# Mutations in a minibinder designed against endonuclease MutS2

The target was endonuclease MutS2, possibly a single domain of it, with the sequence: MKVEIDIHGLTEQMAIKTLEKFIVSCDKSISEIVVIHGYHGGNALKDMVRNPNKLRSKKIRKRKLSLNQGETILQLY

The starting minibinder had the sequence: QSLKEVKKVLDEMVKEGFMSKKMAKALIEMAKEGPVNVTFKDKKGKKSLYISIDKNNRIRLQVKKGDYSFNGYKSADEMIDGAKKFKKELQ

All structures and effects described here were computed, and no outcome was measured in an assay.

(1) Glu33Gln and Asn37Asp, made in the starting binder as the first baseline, were together predicted to impair binding. Glu33, in the binder's second helix, had rested against target Met14 and formed a salt bridge with target Lys21. The uncharged glutamine lay against target Lys17 instead, while binder Glu29 came up against Lys21. In the first strand, Asp37 kept the backbone hydrogen bond to target Asp6 but placed one negative charge beside another. Either the lost ion pair or the new repulsion could have been responsible.

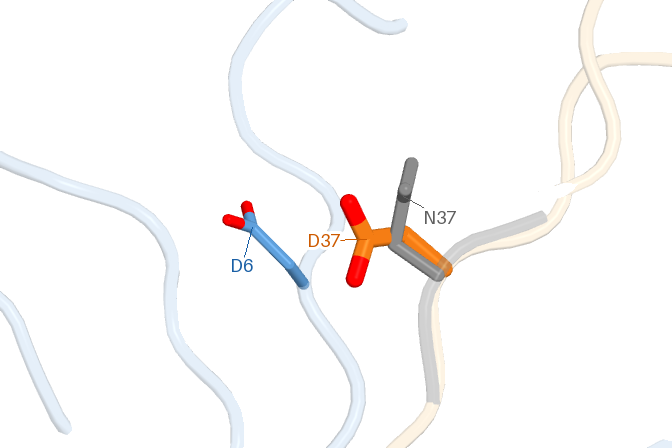
Binder Asn37Asp is shown with target Asp6, with the old side chain in gray, the new one in orange and the target in blue. These views use one predicted model apiece and draw its polar contacts as dashes; only those that persist from model to model count as bonds in the text.

(2) With Met23Phe and Phe40Tyr, computed binding went down sharply. Met23, in the second helix, had nestled against target Phe22, Ser25 and Cys26, and Phe40, in the first strand, had covered target Met1 and Val3. The mutant could not be placed reliably on the target, so its contacts were unknown. A rigid ring replacing flexible methionine, or a hydroxyl entering a nonpolar patch, may have spoiled the fit.

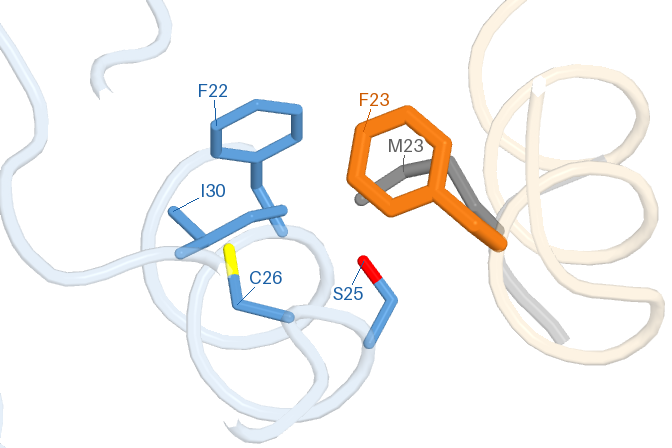
Binder Met23Phe is shown with target Phe22, Ser25, Cys26 and Ile30.

(3) Met23Phe combined with Thr39Tyr was also predicted to be strongly deleterious. Thr39 had made a backbone hydrogen bond from the first strand to target Glu4, but again no dependable model of the complex emerged. Suspicion fell on Phe23, common to both mutants, although it was never tested alone.

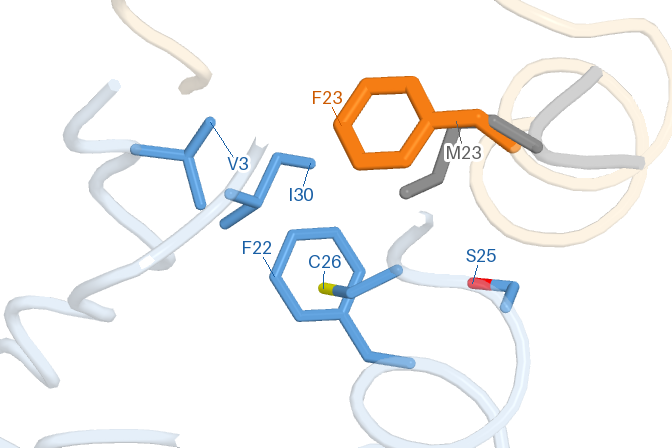
Binder Met23Phe is shown with target Val3, Phe22, Ser25, Cys26 and Ile30.

(4) Lys43Phe was predicted to be neutral and was not kept. This loop lysine had only grazed target Met1, whereas phenylalanine lay against it, and binder Lys41 settled against target Glu4. Extra nonpolar contact at the end of the target chain apparently counted for little.

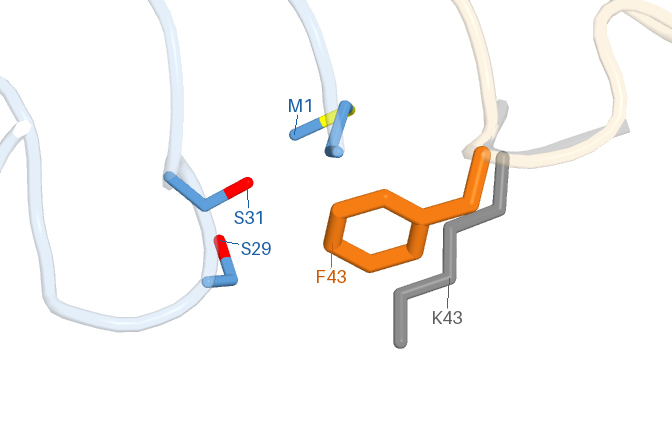
Binder Lys43Phe is shown with target Met1, Ser29 and Ser31.

(5) Computed binding went up with Tyr50Arg, which became the baseline. Tyr50, in the second strand, had made no lasting contact with the target. Arginine just reached target Asp6, and binder Lys41 again leaned on target Glu4. A positive charge near this acidic stretch plausibly helped, though the direct contact was marginal.

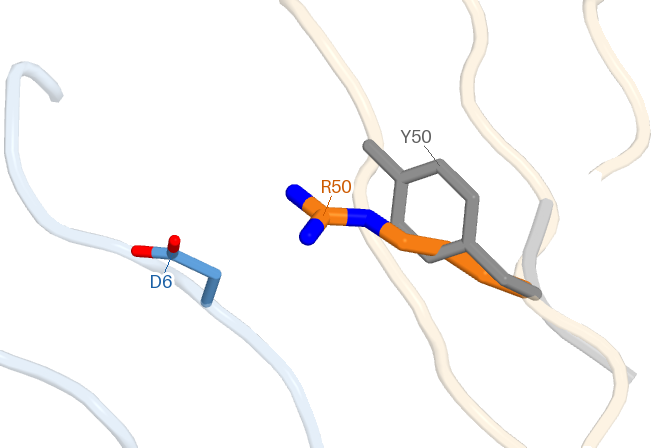
Binder Tyr50Arg is shown with target Asp6.

(6) Met30Ile and Lys41Leu were predicted to stabilize the complex, and both were carried forward. In the second helix, Met30 had contacted target Thr18, Lys21 and Phe22, and the shorter, branched isoleucine retained the first two. In the first strand, Leu41 gave up the salt bridge to target Glu4 but still lay against that residue and kept the backbone hydrogen bond to target Lys2. Binder Leu27, Glu33 and Pro35 were now seated against target Phe22, Met14 and Leu10, respectively, while binder Met23 left target Ser25. The helix may have settled more snugly, but neither mutation could be credited separately.

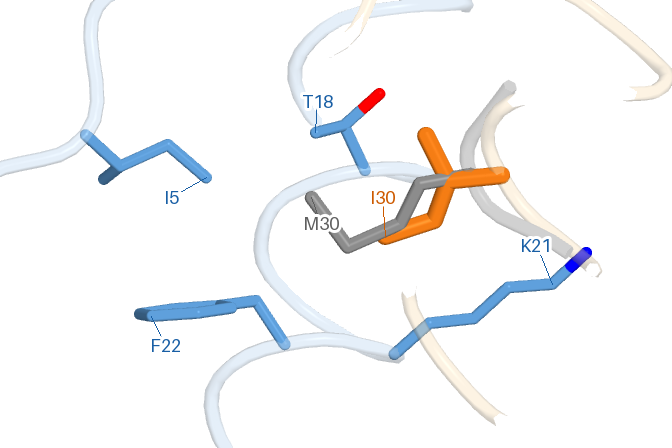
Binder Met30Ile is shown with target Ile5, Thr18, Lys21 and Phe22.

(7) The triple mutant Lys22Glu, Ser48Leu and Val63Phe was predicted to improve binding and became the baseline. Lys22, in the second helix, had lain against target Val24 and Ser25 and hydrogen-bonded to the Val24 backbone, whereas glutamate only brushed Ser25. Positions 48 and 63, in the second and third strands, had no persistent target contact before or after. Binder Phe40 gained contact with target Met1, and a salt bridge that binder Arg50 made to target Asp6 in the previous baseline disappeared. These contacts did not explain the gain, which may have come from packing within the binder.

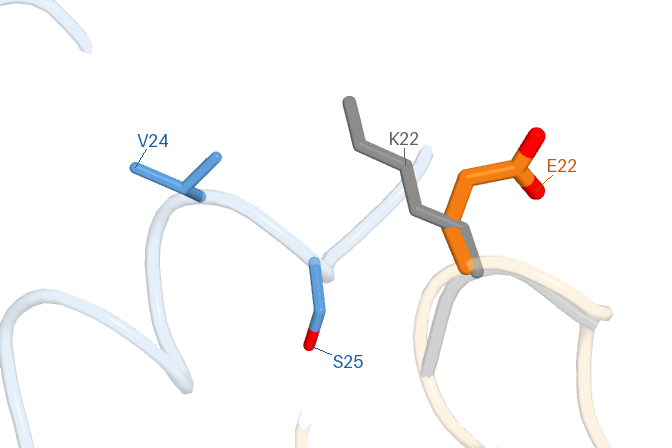
Binder Lys22Glu is shown with target Val24 and Ser25.

(8) Ser20Ala lowered computed binding, leaving the baseline in place. The loop serine had lightly touched target Ser25 and Asp27, and alanine reached only Asp27. The hydroxyl may have suited this polar rim or supported the start of the binder's second helix, but so small a contact change gave no firm explanation.

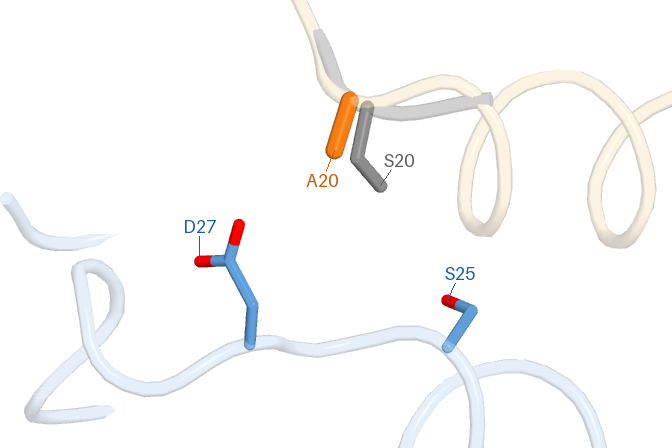
Binder Ser20Ala is shown with target Ser25 and Asp27.

(9) Two loop mutations, Gly34Ile and Lys47Pro, were predicted to destabilize the complex. Glycine had made no regular target contact, while isoleucine lay against target Leu10, Met14 and Thr18, and neighboring binder Pro35 lost its hold on Leu10. Pro47 lacked the lysine's faint contact with target Glu4. Both mutations restrict the backbone, so loop strain may have outweighed the added nonpolar contact.

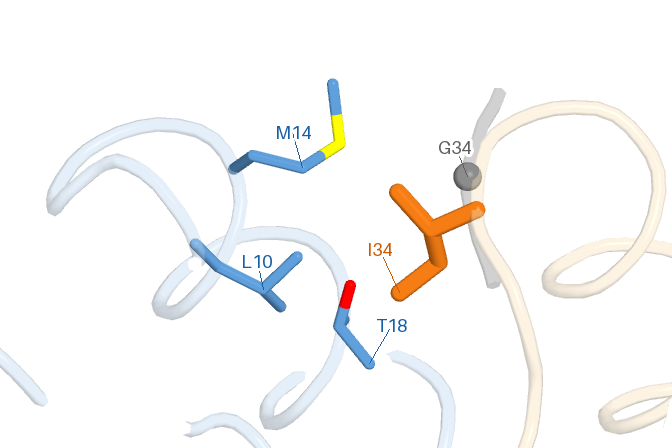
Binder Gly34Ile is shown with target Leu10, Met14 and Thr18.

(10) Lys43Glu left computed binding essentially unchanged and was not adopted. A glancing contact with target Lys2 vanished, and nothing replaced it. Since both an aromatic ring and a reversed charge were tolerated, this loop position appeared to contribute little.

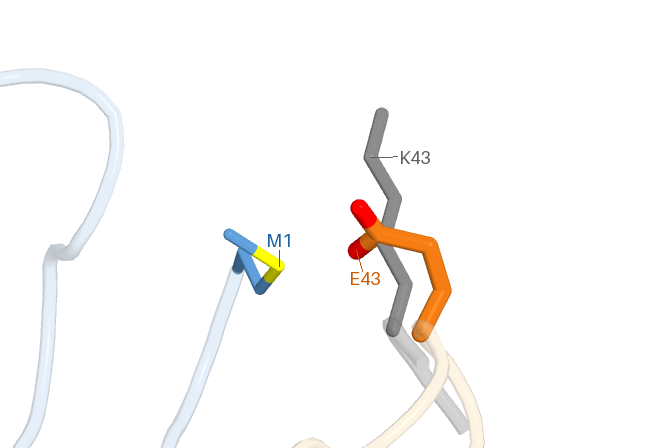
Binder Lys43Glu is shown with target Met1.

(11) Asn37Asp, Lys43Arg and Leu41Ser were jointly predicted to be deleterious. Asp37 again kept its backbone hydrogen bond while bringing a like charge close to target Asp6. Ser41 remained hydrogen-bonded to the backbone of target Lys2 but lost leucine's packing against Lys2 and Glu4. Arg43 grazed target Met1 instead of Lys2, and binder Lys47 gained a salt bridge to target Glu4. Given the tolerance of position 43, repulsion and lost packing were the likelier causes.

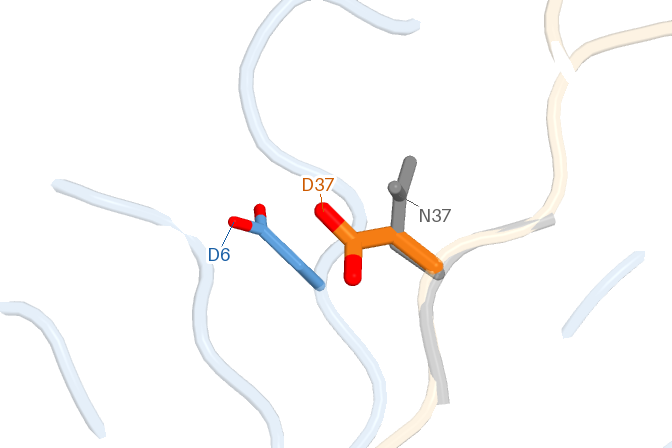
Binder Asn37Asp is shown with target Asp6.

(12) Computed binding fell steeply with Ile30Met, Leu41Lys and Phe63Ile, the first two of which restored starting residues. Met30 contacted target Ile5, Thr18 and Phe22 but not Lys21, which Ile30 had reached. Lys41 regained its salt bridge to target Glu4, and Ile63, like phenylalanine, stayed clear of the target. The contacts of binder Leu27, Glu33 and Pro35 gained in mutant 6 were all lost. This suggested that the seating of the helix mattered more than the ion pair, although position 63 may also have contributed.

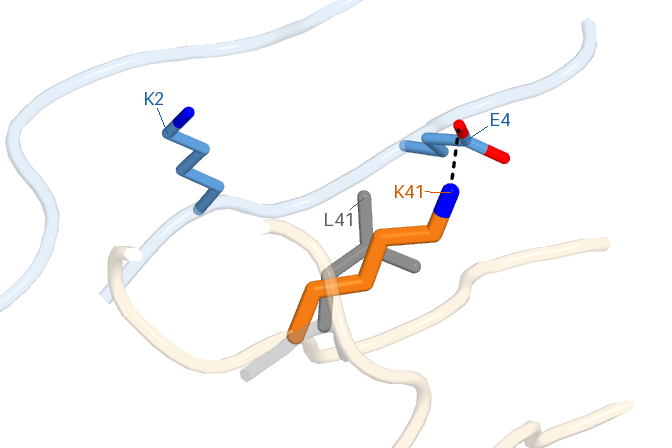
Binder Leu41Lys is shown with target Lys2 and Glu4.

(13) Pairing Lys43Glu with Gly66Lys was predicted to impair binding. Glu43 skimmed target Lys2 as lysine had, and loop position 66 made no sustained target contact in either form. Because Lys43Glu alone had been neutral, Gly66Lys was the probable cause. The contacts offered no reason, but the loop may need glycine's flexibility.

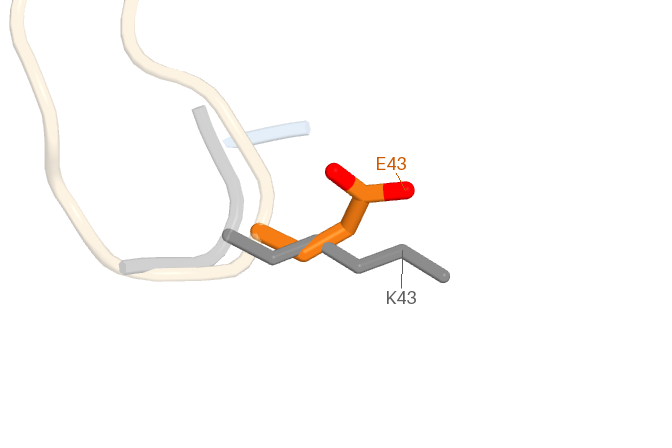
Binder Lys43Glu is shown, with no target residue close enough to be drawn.

(14) For Asn37Lys with Thr39Tyr, computed binding went down. Both first-strand residues kept their backbone hydrogen bonds and added side-chain contact, Lys37 with target Asp6 and Tyr39 with target Glu4. Binder Lys47 also formed a salt bridge with Glu4. The loss was not evident from these contacts, though larger side chains may fit poorly along the paired strands.

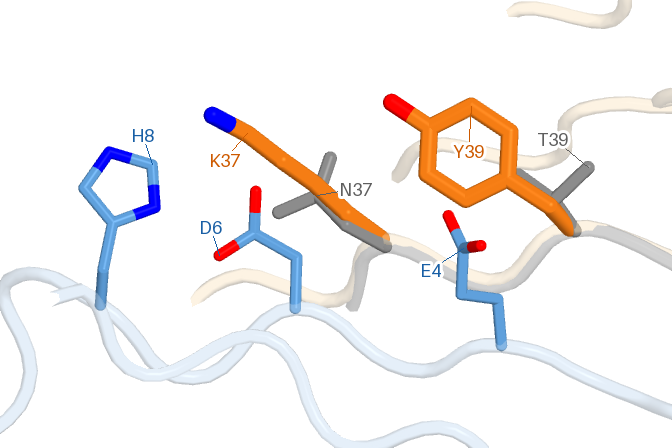
Binder Asn37Lys and Thr39Tyr are shown with target Glu4, Asp6 and His8.

(15) Ala26Glu, Glu29Leu and Glu33Ser, all in the second helix, were predicted to destabilize the complex greatly. Ala26 had been at the margin of target Lys21 and Ser25, and Glu26 pressed against Lys21. Leu29 lost the glutamate's light contact with Lys21, and Ser33 lost both the salt bridge to it and the contact with target Met14. Binder Ile30 and Pro35 also parted from target Lys21 and Leu10, respectively. A glutamate at 26 apparently could not make up for those removed farther along the helix.

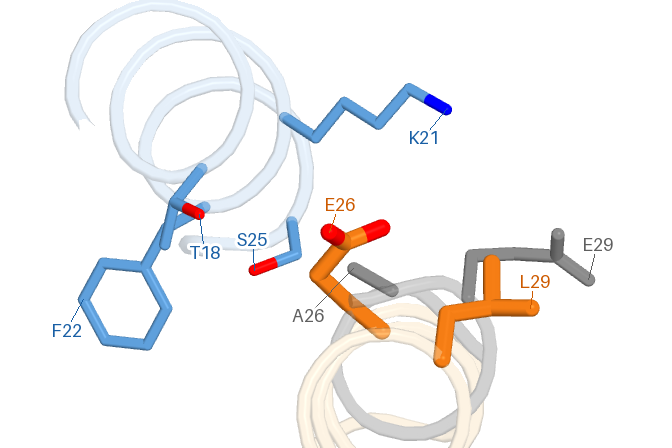
Binder Ala26Glu and Glu29Leu are shown with target Thr18, Lys21, Phe22 and Ser25.

(16) Val38Ile and Leu41Thr, both in the first strand, were predicted to be severely deleterious. Ile38 contacted target Ile5 and Phe22 just as valine had. Thr41 kept the backbone pairing with target Lys2 and added a hydrogen bond to that backbone, but no longer packed against Lys2 or Glu4. Binder Thr39 moved against Glu4. Crowding by the extra carbon at 38, the loss of leucine's packing, or both could have been responsible.

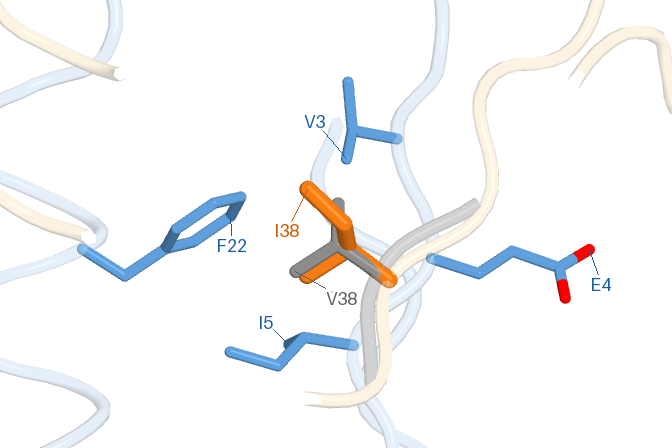
Binder Val38Ile is shown with target Val3, Glu4, Ile5 and Phe22.

The best design was mutant 7, carrying Lys22Glu, Met30Ile, Lys41Leu, Ser48Leu, Tyr50Arg and Val63Phe. It was predicted to bind far better than the starting design, with a confidently modelled interface, and had the sequence: QSLKEVKKVLDEMVKEGFMSKEMAKALIEIAKEGPVNVTFLDKKGKKLLRISIDKNNRIRLQFKKGDYSFNGYKSADEMIDGAKKFKKELQ

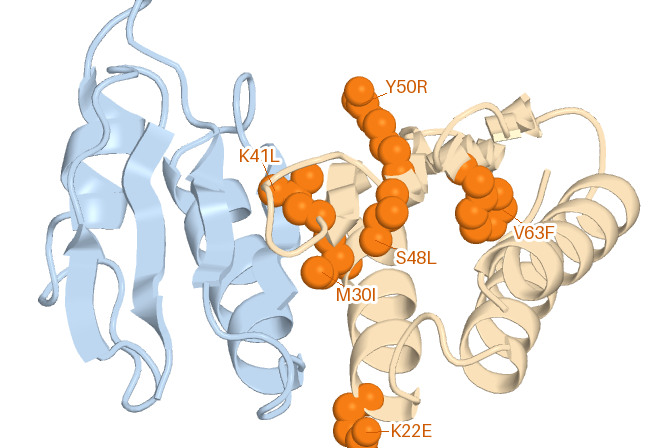
The final complex is shown with the target in pale blue, the binder in pale orange and the side chains that differ from the start as orange spheres.

Taken together, the predictions favored a binder that pairs a strand with the target's first strand and lays a helix against the target's helix. Binder positions 37, 39 and 41 carried the backbone hydrogen bonds to target Asp6, Glu4 and Lys2, with modest, uncharged side chains favored at 37 and 39 and leucine at 41. The nonpolar center comprised binder Val38 against target Ile5 and Phe22, binder Phe40 over target Met1 and Val3, and aliphatic binder Met23, Leu27 and Ile30 around target Phe22. At the edge, the models favored binder Glu33 paired with target Lys21, binder Pro35 on target Leu10, and arginine at binder position 50. Outside the main interface, Glu22, Leu48 and Phe63 were favored as a group, and position 43 was permissive.

The predictions disfavored removing the binder's Ser20 hydroxyl. On the evidence of combined mutations only, they also argued against added bulk at binder positions 23, 38 and 39, either charge at 37, small polar residues at 41, and loss of Glu33 or of the loop glycines at 34 and 66. Additional contacts or salt bridges did not by themselves ensure better computed binding.